Q: Which surface of the target, a DUF488 domain-containing protein from an uncultured bacterium, does this nanobody cover?

Target: MLRSKCILSEKEESDWLRVSIMSRHTLKDWKTPDKRITPELYDSHLTEFAPLPAMVWKYYRDEIDFETYKAEYLEHLKENVKEKVIDLISLAMKIDITLLCIEESPEFCHRKILAEYAHELAQELMVGMKVEIR

Starting nanobody: QVQLQESGGGLVEAGGSLRLSCLGSGLFSSLYPVGWFRQAPGKEREFVASINSGGSGTNYADSVKGRFTISRDNAKNTVYLQMSSLKPEDTAVYYCAGVRLYTDVVWGQGTQVTVSS

The two are predicted to dock like this:
């Protein structure tokens, strides 16, 4: 099963494997460690599923809106990350995986975008992967 | 090829202690997160504890919290599960699982733990 949730939300027994897909575990300066993000919160940090830094910076500076950010992130997934998303789907059929980002709500977070893309791709591959987005 | 082998299971009286080991071979070593799971007869496999590759991040099932401790010695490619205050409800086959990046899960063959009342 593939899940997503906020990295700071309460940990559950069903969360393992807990995978951070954040571009960084630092403050916005990309240097200072974010004290809220401690090692026990995740089992792995896989930045290959994170938005590219340039995309993150454009969104933070209000140079693009969320719909443009979503479209660029989806394009990046389809063009550059698709094979790794297929690997993620295969892994999610063997164990439960929980994708983690910092945003409390999934509505404006790449974790929802990735989970929905993975679900759609699994359906195209005729694989019955379950998805839970939080 | 990466392989996991559990050891340290056996028969123990309630209130006793056991230390399980999960020995990795090949390239499984310190780069992989490891989880311990258990399966009692007629039940589904359930999560027990996990440890990240660095050893600093650990998690426990509520049923074992405060009684079990997971640790790792990366120089020996080994993950340990120290079990104390054992109960008959802890009786199960214990499996370790390691995740090879995002490509596959490697499971050990399991070790039997039997806790007598």
């Amino acid at each position: 099963m593939l899940r997503s949730k906020c990295i700071l939300s309460e940990k559950e027994e069903s969360d393992w494997l807990r995978v951070s897909i954040m571009s960084r575990h630092t403050l916005k300066d990309w240097k200072t460690p974010d004290k809220r993000i401690t090692p026990e919160l995740y089992d792995s940090h896989l930045t290959e599923f994170a938005p590219l830094p340039a995309m993150v910076w454009k969104y933070y500076r209000d140079e693009i809106d969320f719909e443009t950010y979503k479209a660029e992130y989806l394009e990046h997934l389809k063009e550059n990350v698709k094979e790794k998303v297929i690997d993620l789907i295969s892994l999610a059929m063997k164990i439960d995986i929980t994708l983690l980002c910092i945003e409390e709500s999934p509505e404006f977070c790449h974790r929802k975008i990735l989970a929905e893309y993975a679900h759609e791709l699994a359906q195209e591959l005729m694989v019955g992967m379950k998805v839970e987005i939080r | 090829q990466v392989q996991l082998q559990e050891s340290g299971g056996g028969l123990v009286e309630a209130g006793g202690s056991l230390r399980l080991s999960c020995l990795g071979s090949g390239l499984f070593s310190s780069l992989y997160p490891v989880g311990w799971f258990r399966q009692a007869p007629g039940k589904e496999r359930e999560f027990v504890a996990s440890i990240n590759s660095g050893g600093s991040g650990t998690n426990y099932a509520d049923s074992v919290k405060g009684r079990f401790t997971i640790s790792r010695d990366n120089a020996k490619n080994t993950v340990y599960l120290q079990m104390s205050s054992l109960k008959p409800e802890d009786t199960a086959v214990y499996y370790c699982a390691g995740v090879r990046l995002y490509t596959d899960v490697v499971w050990g063959q399991g070790t039997q733990v039997t806790v007598s009342s």

A: It covers a patch of loops, strands and helices where the target's hydrophobic W16, L17, L91 and I95 lie among charged residues such as K11, E13, D43 and E48. Numbering runs sequentially along each chain, not by an antibody scheme. All structures and binding outcomes here are computational estimates, and none has been measured.

Q: Does G35→L, in the nanobody's CDR1, reduce predicted affinity?

A: No, it seems to increase. Glycine only grazes the target's W16, whereas leucine rests against both W16 and I95, probably filling a hydrophobic gap. The binder's F37 also reaches I95, although its S50 and V99 ease away from W16. This mutant becomes the working design.

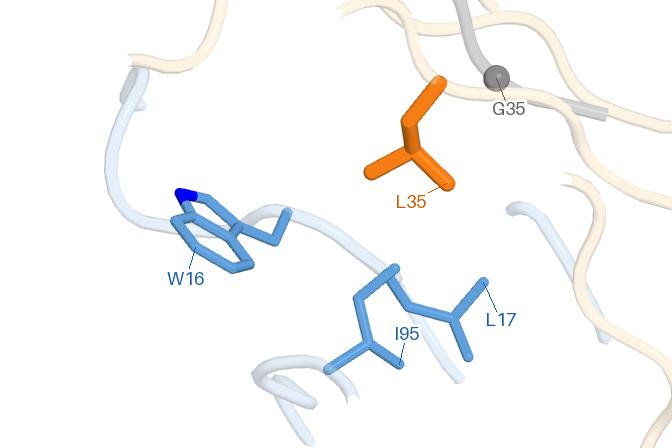
G35→L beside target W16, L17 and I95, with the old side chain gray, the new one orange and target residues blue. Throughout, dashed lines are the polar contacts of just the one model drawn; some don't hold up in repeat predictions, and the text doesn't count them.

Q: Is it correct that P33→A, also in CDR1, outperforms the working design in predicted binding?

A: Incorrect; it is on par. Alanine keeps proline's contact with the target's D43 but loses L17, while the binder's Y32 meets the target's S44, perhaps an even trade. Proline stays.

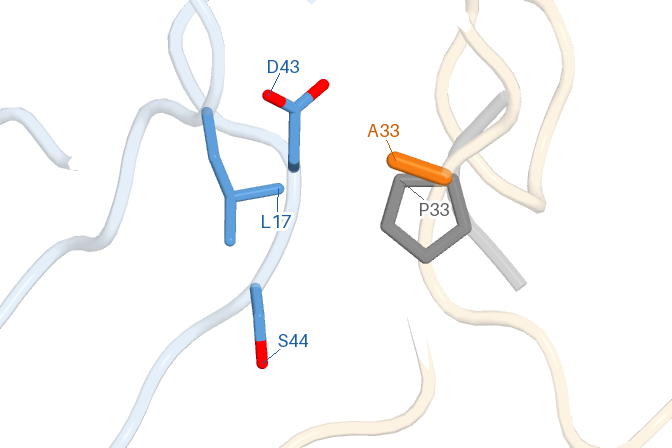
P33→A near target L17, D43 and S44.

Q: In what direction, if any, would I51→Y with T58→Y, both in CDR2, move predicted binding?

A: Sharply downward. Position 51 loses its faint touch on the target's D43. Position 58 loses a backbone hydrogen bond to the target's K11, and its tyrosine only brushes E40. Despite new hydrogen bonds to D43, the binder's L35 leaves W16 and I95, suggesting that the added bulk shifts the fit. Neither mutation is kept.

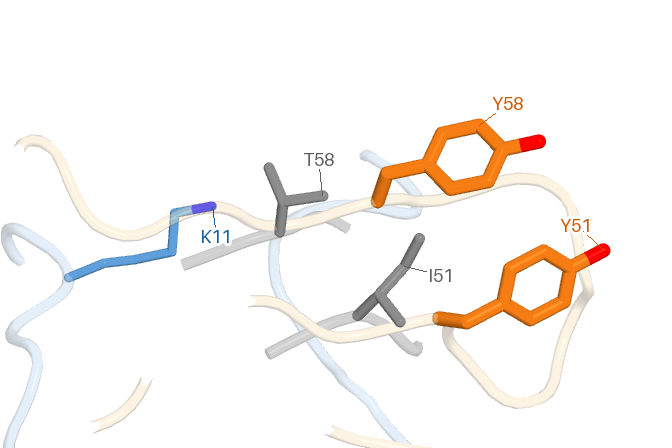
T58→Y and I51→Y, shown with target K11.

Q: Is T58→Y with V99→M, in CDR3, expected to make a poorer binder than the working design?

A: Yes, a much poorer one, with no reliable placement on the target. Beforehand, the binder's V99 sits against the target's L17 and L91, a spot that may suit compact valine better than long methionine. But T58→Y could equally be responsible.

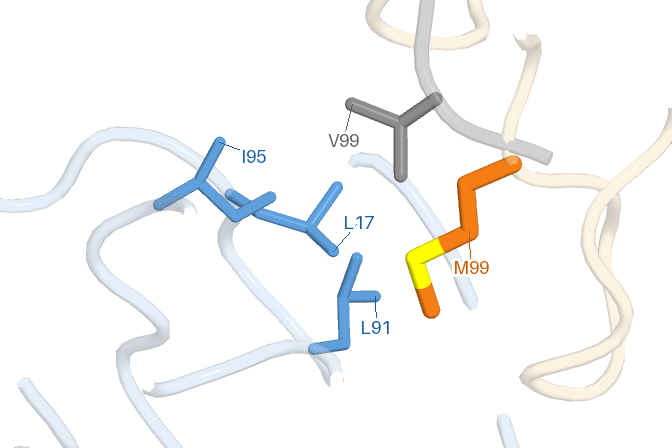
V99→M near target L17, L91 and I95.

Q: Does the CDR3 pair Y102→K and D104→Y reduce predicted binding?

A: Yes, greatly, and the pose becomes uncertain. In the working design, Y102 lies against the target's L46, E48, F49 and D87 and hydrogen-bonds to E48, while D104 forms a salt bridge with the target's K94. Lysine could complement the acids but offers no flat ring, and tyrosine cannot form the salt bridge. Either loss may matter.

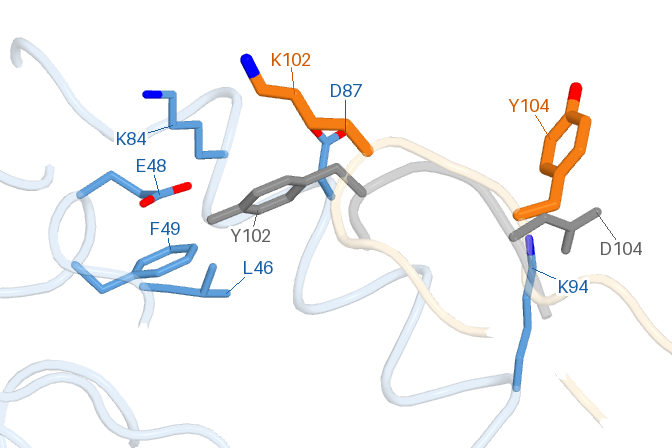
Y102→K and D104→Y with target L46, E48, F49, K84, D87 and K94.

Q: Does L35→G, combined with G54→Y in CDR2, lower the computed affinity?

A: Yes, it seems to fall steeply. Position 54 has no stable target contact as either residue. Glycine at 35 gives up leucine's hold on the target's W16 and I95, and the binder's N52 and T58 each lose a hydrogen bond. This fits leucine's earlier benefit, though the tyrosine may contribute. L35 stays.

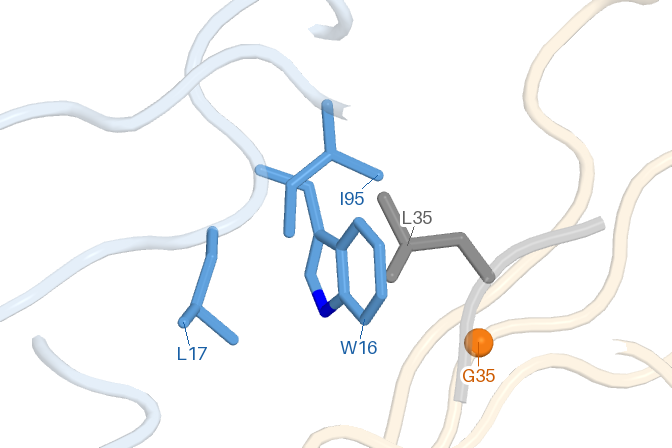
L35→G near target W16, L17 and I95.

Q: Is it correct that N59→F in CDR2 with L101→I in CDR3 beats the working design in modelled binding?

A: Incorrect; it underperforms. Phenylalanine spreads across the target's K11, E12 and E13 but cannot make asparagine's hydrogen bond to the E12 backbone. Isoleucine keeps the contact with the target's S44 and adds L46. The charged loop plausibly prefers a polar partner, although the two effects are not separated.

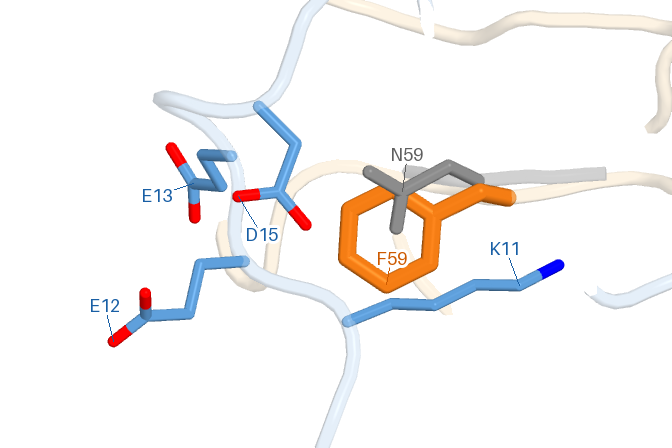
N59→F beside target K11, E12, E13 and D15.

Q: Which way, if any, would G57→F in CDR2 move predicted binding?

A: Far downward, leaving no trustworthy pose. Glycine lies just within reach of the target's K11 and E40. A large ring may not fit there, or the binder's loop may need backbone angles that favor glycine.

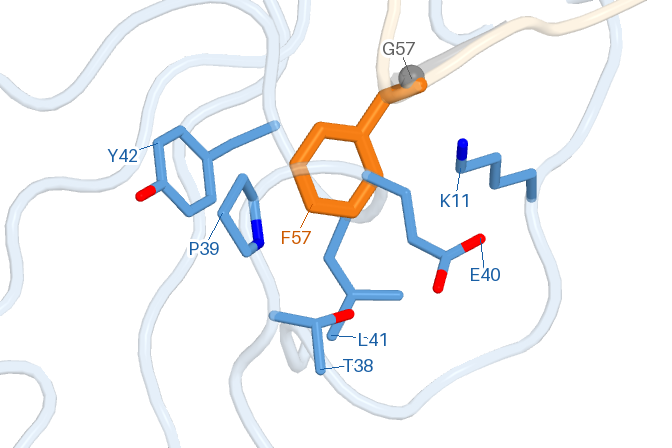
G57→F, laid onto the earlier design's pose, near target K11, P39, E40 and Y42.

Q: Is Y32→V in CDR1 with S56→T in CDR2 predicted to make a poorer binder?

A: No, a better one. Neither residue at 32 touches the target consistently. Serine at 56 rests against the target's E40, whereas threonine only skims P39 and E40. These contacts do not explain the gain. Both mutations enter the working design.

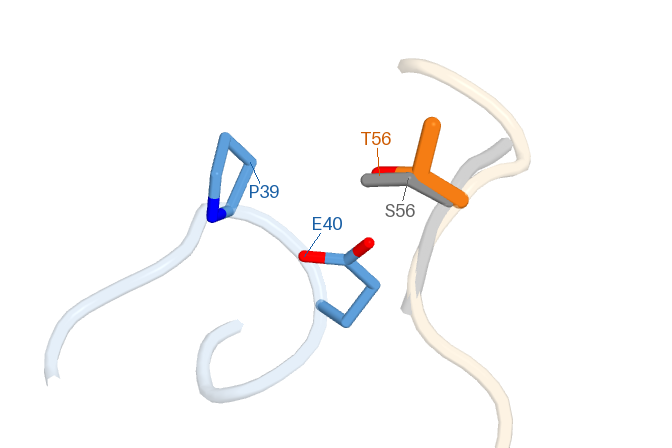
S56→T near target P39 and E40.

Q: Does L35→F with Y102→D reduce predicted binding?

A: Yes, severely. Phenylalanine keeps the target's W16 but trades I95 for L17 and D43. Aspartate loses tyrosine's contacts with the target's L46, E48, F49 and K84, including the hydrogen bond, and hardly reaches D87. A short acid seems ill suited beside E48 and D87, though phenylalanine may share the blame.

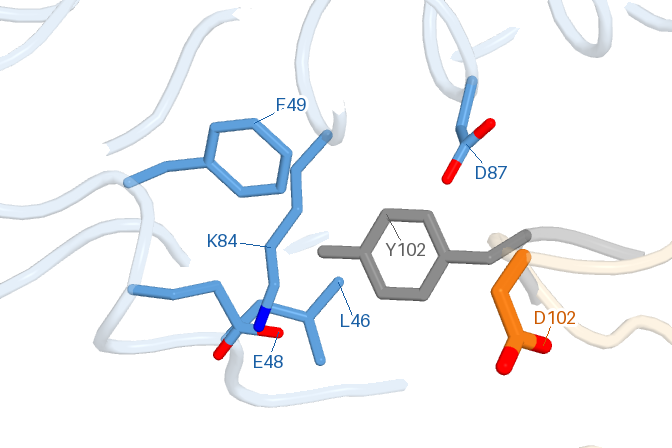
Y102→D with target L46, E48, F49, K84 and D87.

Q: With V32 and T56 in place, does P33→A reduce predicted affinity?

A: No, affinity seems to increase. Alanine again keeps the target's D43 and lets go of L17, and the salt bridge from the binder's D104 to K94 disappears, so contacts do not account for the improvement. Perhaps removing proline lets CDR1 settle differently beside V32. A previously neutral mutation helps in this background, and it joins the working design.

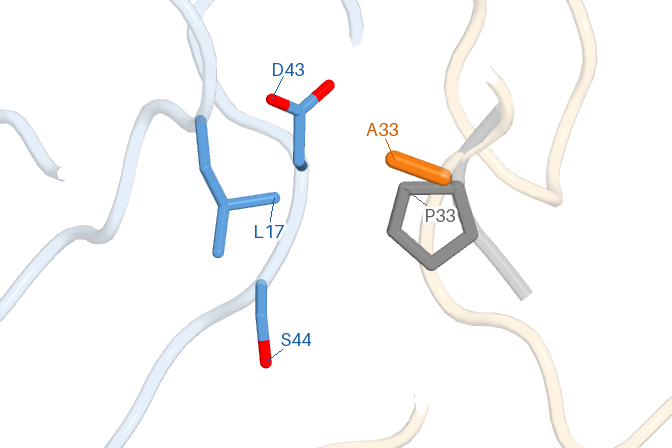
P33→A beside target L17, D43 and S44.

Q: Is it correct that V99→L with Y102→F outperforms the working design in computed binding?

A: Incorrect; it falls far short and has no dependable pose. Valine fits against the target's L17, L91 and I95, where leucine may be too large. Phenylalanine retains the ring at 102 but lacks the hydroxyl for hydrogen bonding to the target's E48. Both changes look conservative, and either could be the cause.

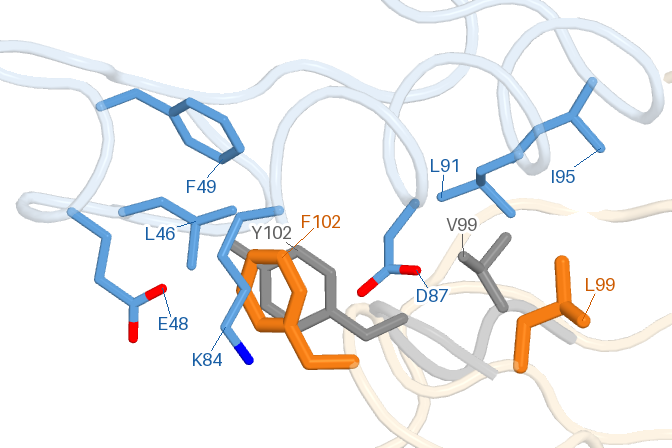
Y102→F and V99→L with target L46, E48, F49, K84, D87, L91 and I95.

Q: In what direction, if any, would S50→Q in CDR2 shift predicted binding?

A: Strongly downward, and the complex cannot be modelled with confidence. Serine makes only glancing contact with the target's W16, but light contact need not mean spare room. The longer glutamine probably crowds this part of the interface.

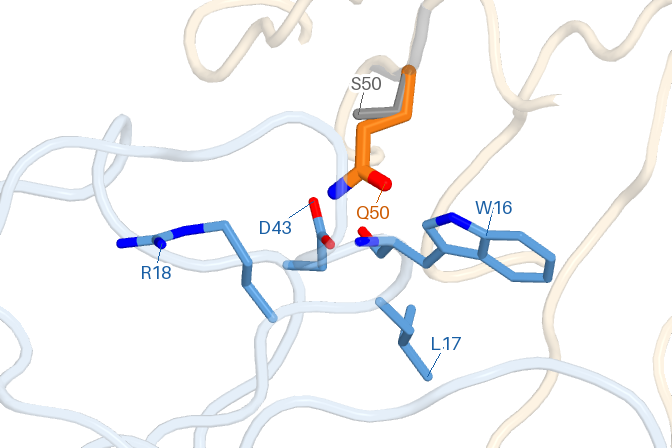
S50→Q, laid onto the earlier design's pose, near target W16, L17, R18 and D43.

Q: Is the Y102→T mutant expected to be a poorer binder than the working design?

A: Yes, far poorer. Tyrosine hydrogen-bonds to the target's E48 and lies against F49, K84 and D87, while threonine merely brushes L91. New contacts from the binder's L101 and T103 do not compensate. This single mutation isolates the position, and suggests that a hydroxyl without the ring's reach and surface is insufficient.

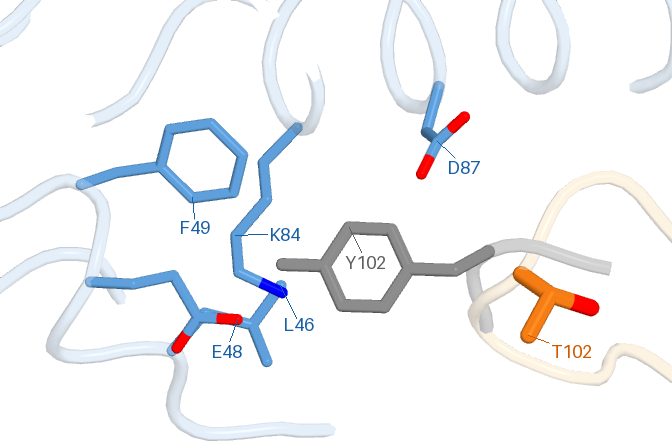
Y102→T with target L46, E48, F49, K84 and D87.

Q: Does T56→S reduce predicted binding?

A: No, binding holds about level. Both side chains rest against the target's E40, so threonine's methyl seems dispensable. This hints that Y32→V drove the earlier paired gain, though position 33 has changed since. T56 stays.

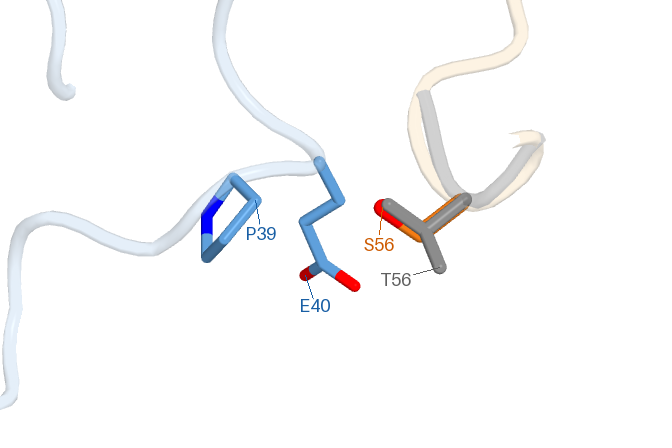
T56→S near target P39 and E40.

Q: Which design is best overall?

A: The one carrying Y32→V, P33→A, G35→L and S56→T. It has a confidently modelled interface and is predicted to bind far better than the start.

Final nanobody: QVQLQESGGGLVEAGGSLRLSCLGSGLFSSLVAVLWFRQAPGKEREFVASINSGGTGTNYADSVKGRFTISRDNAKNTVYLQMSSLKPEDTAVYYCAGVRLYTDVVWGQGTQVTVSS

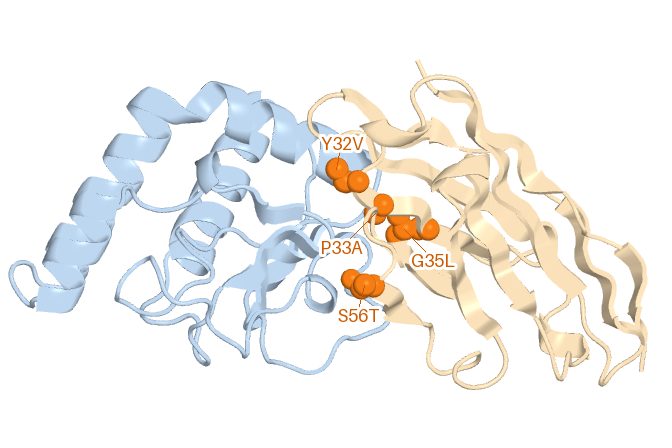
The final complex, with the target pale blue, the binder pale orange and side chains that differ from the start as orange spheres.

Q: What does this target want from a binder?

A: The predictions favor hydrophobic cover for the target's W16, L17, L91 and I95, supplied by the binder's L35, F37, F47, V99 and V105. They favor tyrosine at binder position 102, with its ring against the target's F49 and a hydrogen bond to E48. They also favor polar contacts in CDR2, where N52 bonds to the backbone of the target's P39 and Y42, T58 to K11, and N59 to the backbone of E12. In CDR1, alanine at 33 is preferred once V32 and T56 are present, and either serine or threonine serves at 56.

The clearest things to avoid are glutamine at 50, phenylalanine at 57 and threonine at 102, each heavily penalized alone. Other replacements at 102, larger residues at 99 and aromatics at 35, 51, 54, 58, 59 or 104 also fare poorly in the predictions, but only in paired mutants, so their individual costs remain uncertain.